# Nanobody changes against the RNA polymerase sigma-70 factor from Rhodospirillales

Target: MQSGTPETDAALLRRIKAGDAAATALLVDQYLDRIVSYAFRMLSDRAEAEDVAQDTFIRLWRNLDKWRAEAPLIHWLHRVAYNLCIDRLRKKKPVSLEVTGEPADPFQNPAAALLGVELSEAVRAAIEELPDRQRAAIVFVHQEGMGNIETAAIMEISVEAVESLLSRGRRALRKSLAALRPELEGEI

Starting nanobody (both chains numbered sequentially): QVQLVESGGGLVQPGGSLRLSCVASGFDISFFTWNWFRQAPGKEREFVAGVELGFFLLYYADSVKGRFTVSRDDAKNTVYLQMNSLKPEDTGVYYCKRNMFFWKRALWGQGTQVTVSS

Co-folded model of the target and the binder:
Amino acid sequence: MQSGTPETDAALLRRIKAGDAAATALLVDQYLDRIVSYAFRMLSDRAEAEDVAQDTFIRLWRNLDKWRAEAPLIHWLHRVAYNLCIDRLRKKKPVSLEVTGEPADPFQNPAAALLGVELSEAVRAAIEELPDRQRAAIVFVHQEGMGNIETAAIMEISVEAVESLLSRGRRALRKSLAALRPELEGEI
Amino acid sequence: QVQLVESGGGLVQPGGSLRLSCVASGFDISFFTWNWFRQAPGKEREFVAGVELGFFLLYYADSVKGRFTVSRDDAKNTVYLQMNSLKPEDTGVYYCKRNMFFWKRALWGQGTQVTVSS
Repeated sequence: MQSGTPETDAALLRRIKAGDAAATALLVDQYLDRIVSYAFRMLSDRAEAEDVAQDTFIRLWRNLDKWRAEAPLIHWLHRVAYNLCIDRLRKKKPVSLEVTGEPADPFQNPAAALLGVELSEAVRAAIEELPDRQRAAIVFVHQEGMGNIETAAIMEISVEAVESLLSRGRRALRKSLAALRPELEGEI
Repeated sequence: QVQLVESGGGLVQPGGSLRLSCVASGFDISFFTWNWFRQAPGKEREFVAGVELGFFLLYYADSVKGRFTVSRDDAKNTVYLQMNSLKPEDTGVYYCKRNMFFWKRALWGQGTQVTVSS
């Protein structure tokens, strides 16, 4: 989006603080879908992703007076959303009880009818199987278009750690999605 | 205002090339799953190409693989479908579609006509 500088974000937030409903709508239109999409990739649960997005924006509204235009707003929003997702994922404990009929590899039957819907489901399942930090890095870099330095800052880890997470996550995705034979474009 | 506008269709001879554009307004193209579909007269819409995880994962229908390429221009907020070695079977209305996560409906463009005629 053509906005997203600290200066343009600050101007928008000042209008919102002054009660400008049009500015609120613009901010939501600009950022909500990105945060919901990010949370969905992390949690694989629509209701939880919507809750994370709602909580993220509620925290923004409650901190309008304290927010400073030192970085693009989207970075702050992603940091909040990331932490909320990680907190939710850490609270989920695998139940080690025998689950009869353990889920088969979702790619065991790569149907020739992987036309849109089934493709999206296969990719979601592959992302869900990634370890949490690999998943976060993959989504920040490949879906959100963030650089490694920005991703490292949000995740509060080193750039080298981001590079390692990306390398492992990309390899895992290639393996999981091998039956679909995707073509890779943004592999740098 | 959130919309998709396709363009670049037209009449072309077999073996020719066209590049379709899908211009997005009101959102950034990088953050969504994208699909190209086409619909021949009297037939149902069929999948042509798809994009997942931004443009990291690209998928093509077998009938167009090797001939069609999806790309983007972030500065123009535009997704492209480059169509080479066109065949009469490629005739139809081509639609750009943004897949929507769960709480919004998928967003379709209005379509652009491609006619491959000898």

All structures here are modeled, and every binding effect is a prediction drawn from them rather than a measurement.

## L53K+W103Y

Binder Leu53, in CDR2, rests against target Ile127, and Trp103, in CDR3, against target Leu32, Val36 and Glu50. With L53K+W103Y, predicted affinity falls sharply. The mutant has no reliable placement, possibly because lysine brings charge to a nonpolar contact.

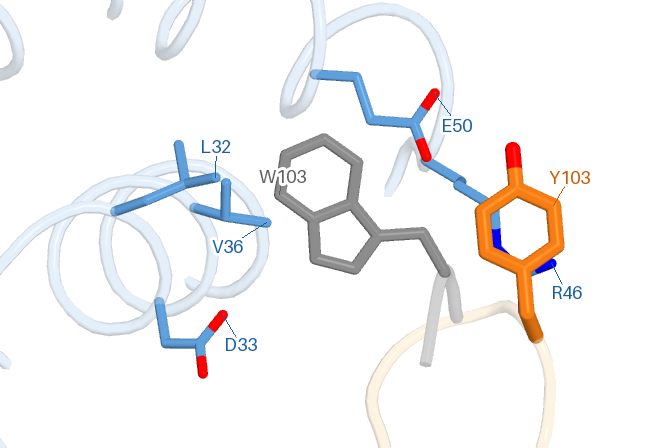
W103Y overlaid on the parent pose near target Leu32, Val36 and Glu50, with the old side chain gray, the new one orange and target residues blue. The close-ups each come from a single predicted structure, whose polar contacts are dashed; the text follows the consensus of the predictions, so the two can differ.

## D28L+F56S

Asp28, in CDR1, has no stable partner. Phe56, in CDR2, lies against target His142, Arg170 and Leu184 and pairs its backbone with Glu185. The mutant is predicted to bind far more loosely than the parent sequence. Its pose is uncertain, and serine probably leaves the ring's space unfilled.

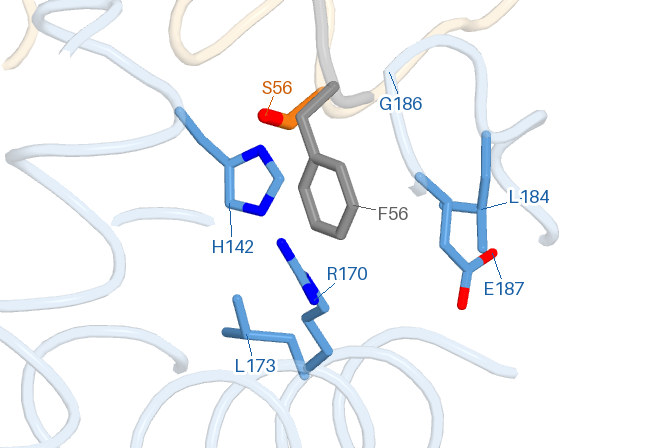
F56S overlaid on the parent pose near target His142, Arg170 and Leu184.

## F31Y+L53V

Phe31, in CDR1, touches target Arg34 and Glu144, while Leu53 meets Ile127. Judged against the parent sequence, the modeled hold is much looser. No dependable pose emerges. Valine may fall short of Ile127, or the added hydroxyl may fit poorly.

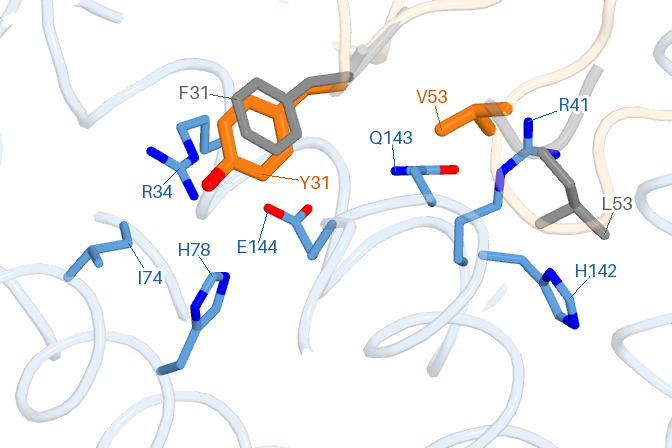
F31Y+L53V overlaid on the parent pose near target Arg34, Gln143 and Glu144.

## G54L+M100P

Gly54, in CDR2, grazes target His142 and Gln143, and Met100, in CDR3, has no consistent contact. Predicted engagement is greatly reduced, with no settled pose. Leucine may crowd a close approach, and proline may distort CDR3.

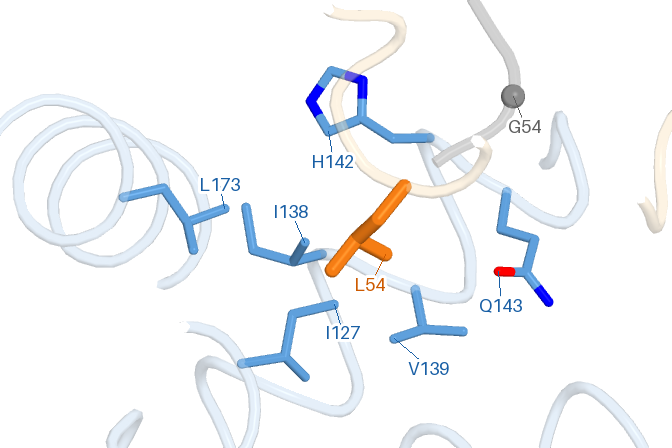
G54L overlaid on the parent pose near target Val139, His142 and Gln143.

## F56Y+F101L

Phe56 sits among target His142, Arg170 and Leu184, and Phe101, in CDR3, against Ser37 and Phe40. The computed verdict is unfavorable. The pose is unreliable, leaving open whether the extra hydroxyl at 56 or the lost ring at 101 is responsible.

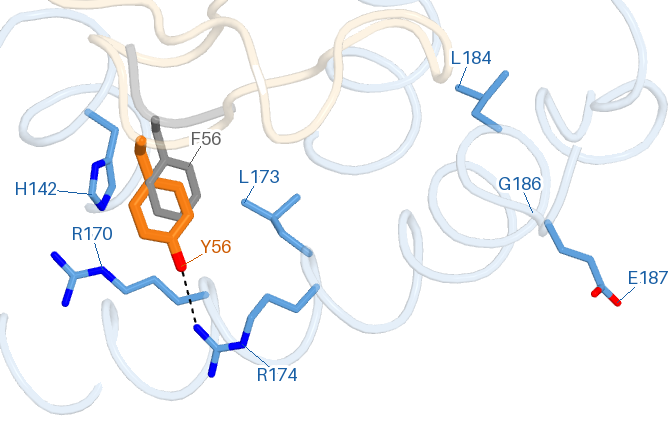
F56Y near target His142, Arg170 and Leu184.

## S30A+Y59R

Ser30, in CDR1, brushes target Gln143, while Tyr59, in CDR2, covers Leu119, Leu180 and Pro182. These changes make the binder far less sticky in the model. It finds no clear placement, plausibly because arginine is ill suited to that hydrophobic patch.

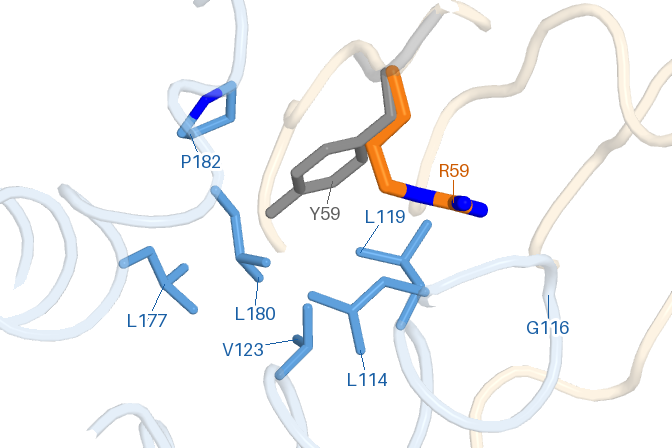
Y59R overlaid on the parent pose near target Leu119, Leu180 and Pro182.

## F102Y+W103Y

Phe102, in CDR3, touches target Phe40 and Arg46, with a backbone hydrogen bond to the latter. Trp103 meets Leu32, Val36 and Glu50. With both changes, predicted affinity holds, and the parent sequence stays.

Tyr102 keeps the bond and lies against target Val36, Ser37 and Phe40, whereas Tyr103 only skims Arg46. Binder Lys65 gains a hydrogen bond to the backbone of target Arg181, and binder Phe32 loses target Asp33. Gains and losses may cancel. Tolerance of W103Y here points to L53K as the likelier problem earlier.

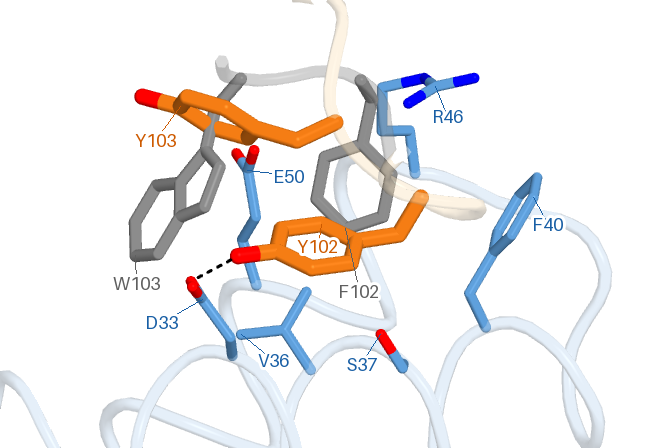
F102Y+W103Y near target Val36, Phe40 and Arg46, with the parent overlaid on the new pose.

## G54S+W103L

Gly54 lightly contacts target His142 and Gln143, and Trp103 lies along Leu32, Val36 and Glu50. The mutant is a much looser predicted binder, without a trustworthy pose. Position 54 may lack room for a side chain, or 103 may need an aromatic ring.

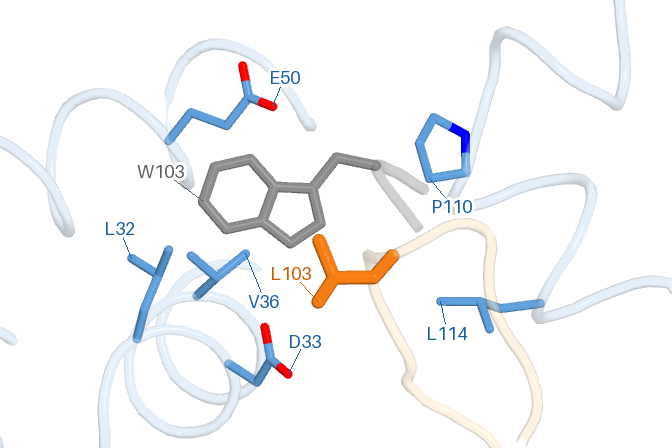
W103L near target Leu32, Val36 and Glu50.

## Y59F+F102Y

Tyr59 contacts target Leu119, Leu180 and Pro182, and Phe102 contacts Phe40 and Arg46. The modeled hold is far firmer, and this mutant becomes the parent sequence.

Phe59 adds target Val123, while Tyr102 keeps its predecessor's contacts. Binder Leu57 reaches target Leu184 and binder Asp62 forms a salt bridge with target Arg181, though binder Phe32 loses Asp33. Removing a hydroxyl from the hydrophobic patch plausibly helps, but neither change is tested alone.

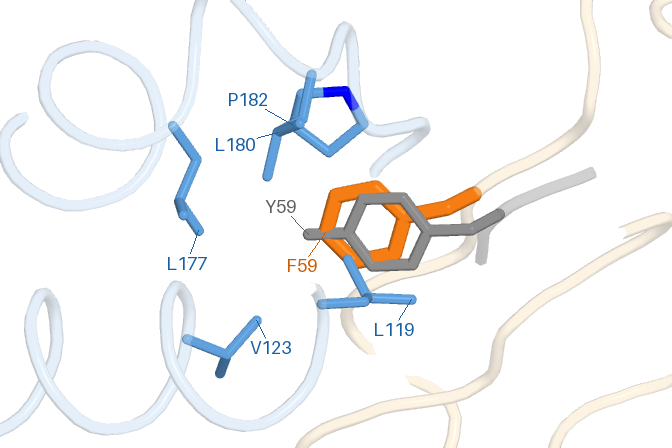
Y59F near target Leu119, Val123, Leu180 and Pro182.

## F31I+L58H

Phe31 now touches target Arg34, Gln143 and Glu144, and Leu58, in CDR2, pairs its backbone with Glu183. Predicted engagement improves, and both changes enter the parent sequence.

Ile31 shifts to target Asp33 and Arg34. His58 keeps the backbone bond and also rests against Glu183, an acidic neighbor that may suit histidine better than leucine.

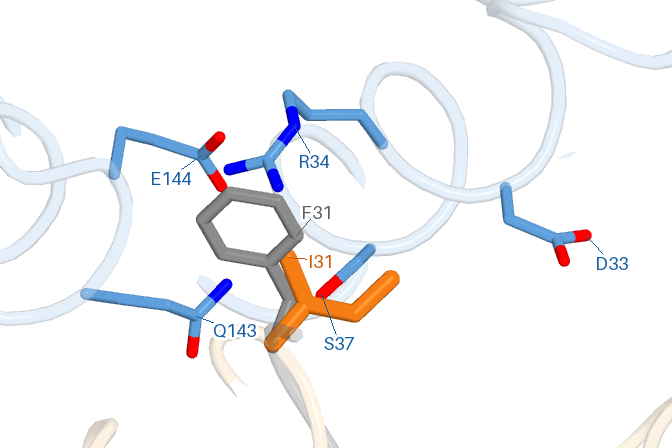
F31I near target Asp33, Arg34 and Glu144.

## H58E+F59Y

His58 adjoins target Glu183, and Phe59 covers Leu119, Val123, Leu180 and Pro182. The computed verdict is strongly unfavorable, and the pose is uncertain. Glu58 may repel Glu183, while Tyr59 returns a hydroxyl to nonpolar surroundings.

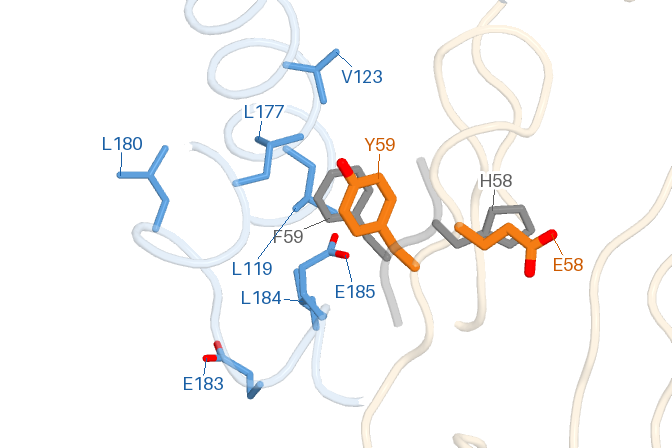
H58E+F59Y near target Leu119, Val123, Leu180 and Glu183.

## D28W+L57S

Asp28 now grazes target Arg34, and Leu57, in CDR2, sits against Val123 and Leu184. The pair leaves the modeled binder much less sticky, with no reliable placement. Serine probably gives up hydrophobic contact, although the bulky tryptophan could also interfere.

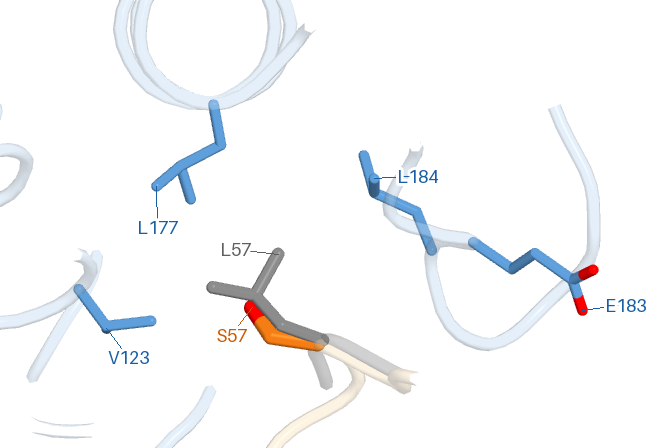
L57S overlaid on the parent pose near target Val123 and Leu184.

## F56D+F101D

Phe56 contacts target His142, Arg170 and Leu184, and Phe101 contacts Ser37 and Phe40. With aspartate at both positions, predicted affinity drops steeply. No convincing pose remains, suggesting that small charged groups cannot replace these rings, even with Arg170 nearby.

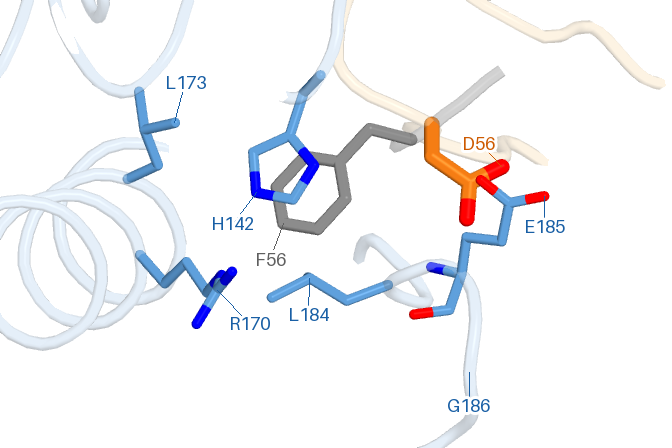
F56D overlaid on the parent pose near target His142, Arg170 and Leu184.

## F101L+Y102F

Phe101 touches target Ser37 and Phe40, and Tyr102 touches Phe40 and Arg46. The mutant is predicted to bind far more loosely than the parent sequence.

Leu101 keeps only Ser37, while Phe102 retains both partners. Binder Lys65 loses target Arg181 and Glu183, and binder Trp103 loses a hydrogen bond to target Asp33. The missing ring at 101 or hydroxyl at 102 may unsettle the wider interface.

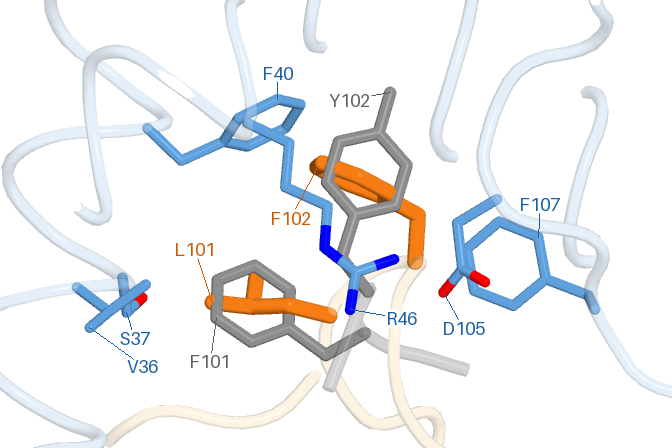
F101L+Y102F near target Ser37, Phe40 and Arg46.

## T33G+F101Y

Thr33, in CDR1, skims target Arg41 and Ser120, while Phe101 lies against Ser37 and Phe40. The modeled hold is firmer, and the mutant becomes the parent sequence.

Gly33 has no stable partner, and Tyr101 moves to target Ser120. Binder Ile31 and Leu53 gain target Gln143, and Phe32 regains Asp33. Binder Glu52 loses its hydrogen bond to Ser120, Lys65 loses Glu183, and Tyr102 loses its packing against Arg46. Glycine may make room for the tyrosine, but these mixed shifts do not clearly explain the gain.

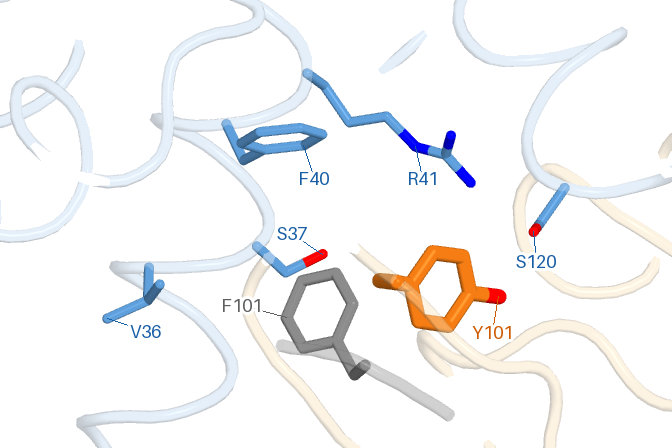
F101Y near target Ser37, Phe40 and Ser120.

## E52Y+Y102F

Glu52, in CDR2, forms a salt bridge with target Arg41 and touches Leu119, Ser120 and Val123. Tyr102 meets Phe40 and Arg124, and its backbone bonds to Arg46. Predicted engagement is greatly reduced.

Tyr52 keeps the packing but not the salt bridge, and Phe102 contacts target Val36, Phe40 and Arg46 without the backbone bond. Binder Tyr101 gains hydrogen bonds to target Ser37, but the Gln143 contacts and Phe32's contact with Asp33 disappear. The lost charge pairing is a plausible cause, though Y102F may contribute.

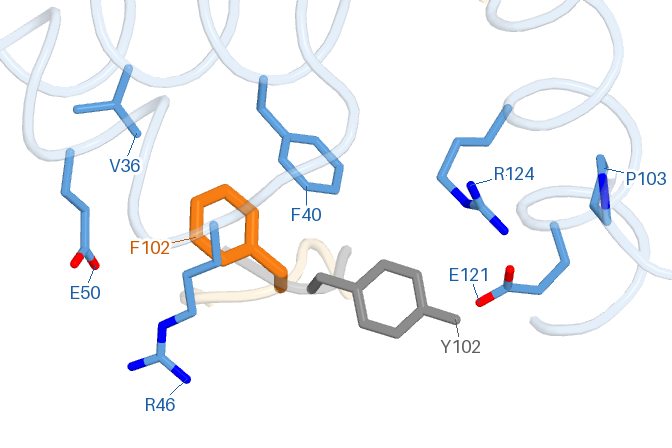
Y102F near target Val36, Phe40, Arg46 and Arg124.

## The final design and what the target favors

The best design carries F31I+T33G+L58H+Y59F+F101Y+F102Y. It has a confidently modeled interface and is predicted to bind far better than the starting nanobody.

Final sequence: QVQLVESGGGLVQPGGSLRLSCVASGFDISIFGWNWFRQAPGKEREFVAGVELGFFLHFYADSVKGRFTVSRDDAKNTVYLQMNSLKPEDTGVYYCKRNMYYWKRALWGQGTQVTVSS

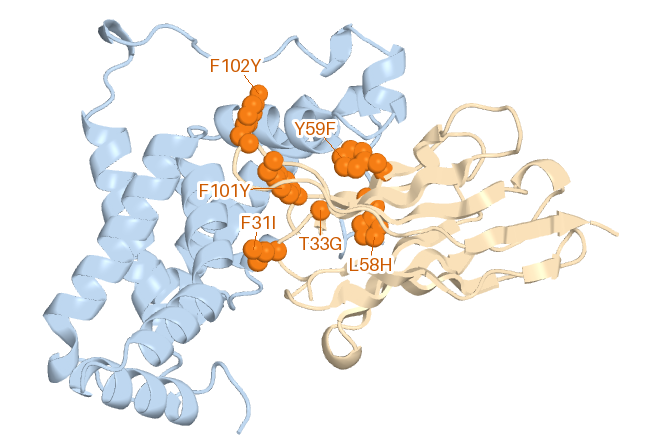
The final complex, with the target pale blue, the binder pale orange and side chains that differ from the start as orange spheres.

Because the changes come in pairs, individual preferences are inferences. In CDR2, the predictions favor hydrophobic side chains: Leu53 against target Ile127, Phe56 among His142, Arg170 and Leu184, Leu57 against Val123 and Leu184, and Phe59 over Leu119, Val123, Leu180 and Pro182. Binder Phe56 and His58 also pair their backbones with target Glu185 and Glu183.

In CDR3, they favor aromatics: Tyr101 at target Ser120, Tyr102 at Phe40, and Trp103 along Asp33 through Phe40, although tyrosine at 103 is tolerated alongside F102Y. In CDR1, Ile31 beside target Asp33 and Arg34 and a glycine at 33 accompany predicted gains. Salt bridges join binder Glu52, Asp62 and Lys104 to target Arg41, Arg181 and Asp33, respectively.

The predictions disfavor charged or smaller residues at the hydrophobic CDR2 positions, a side chain at 54, an acid at 58, leucine or aspartate at 101, and loss of the charge at 52 or the hydroxyl at 102.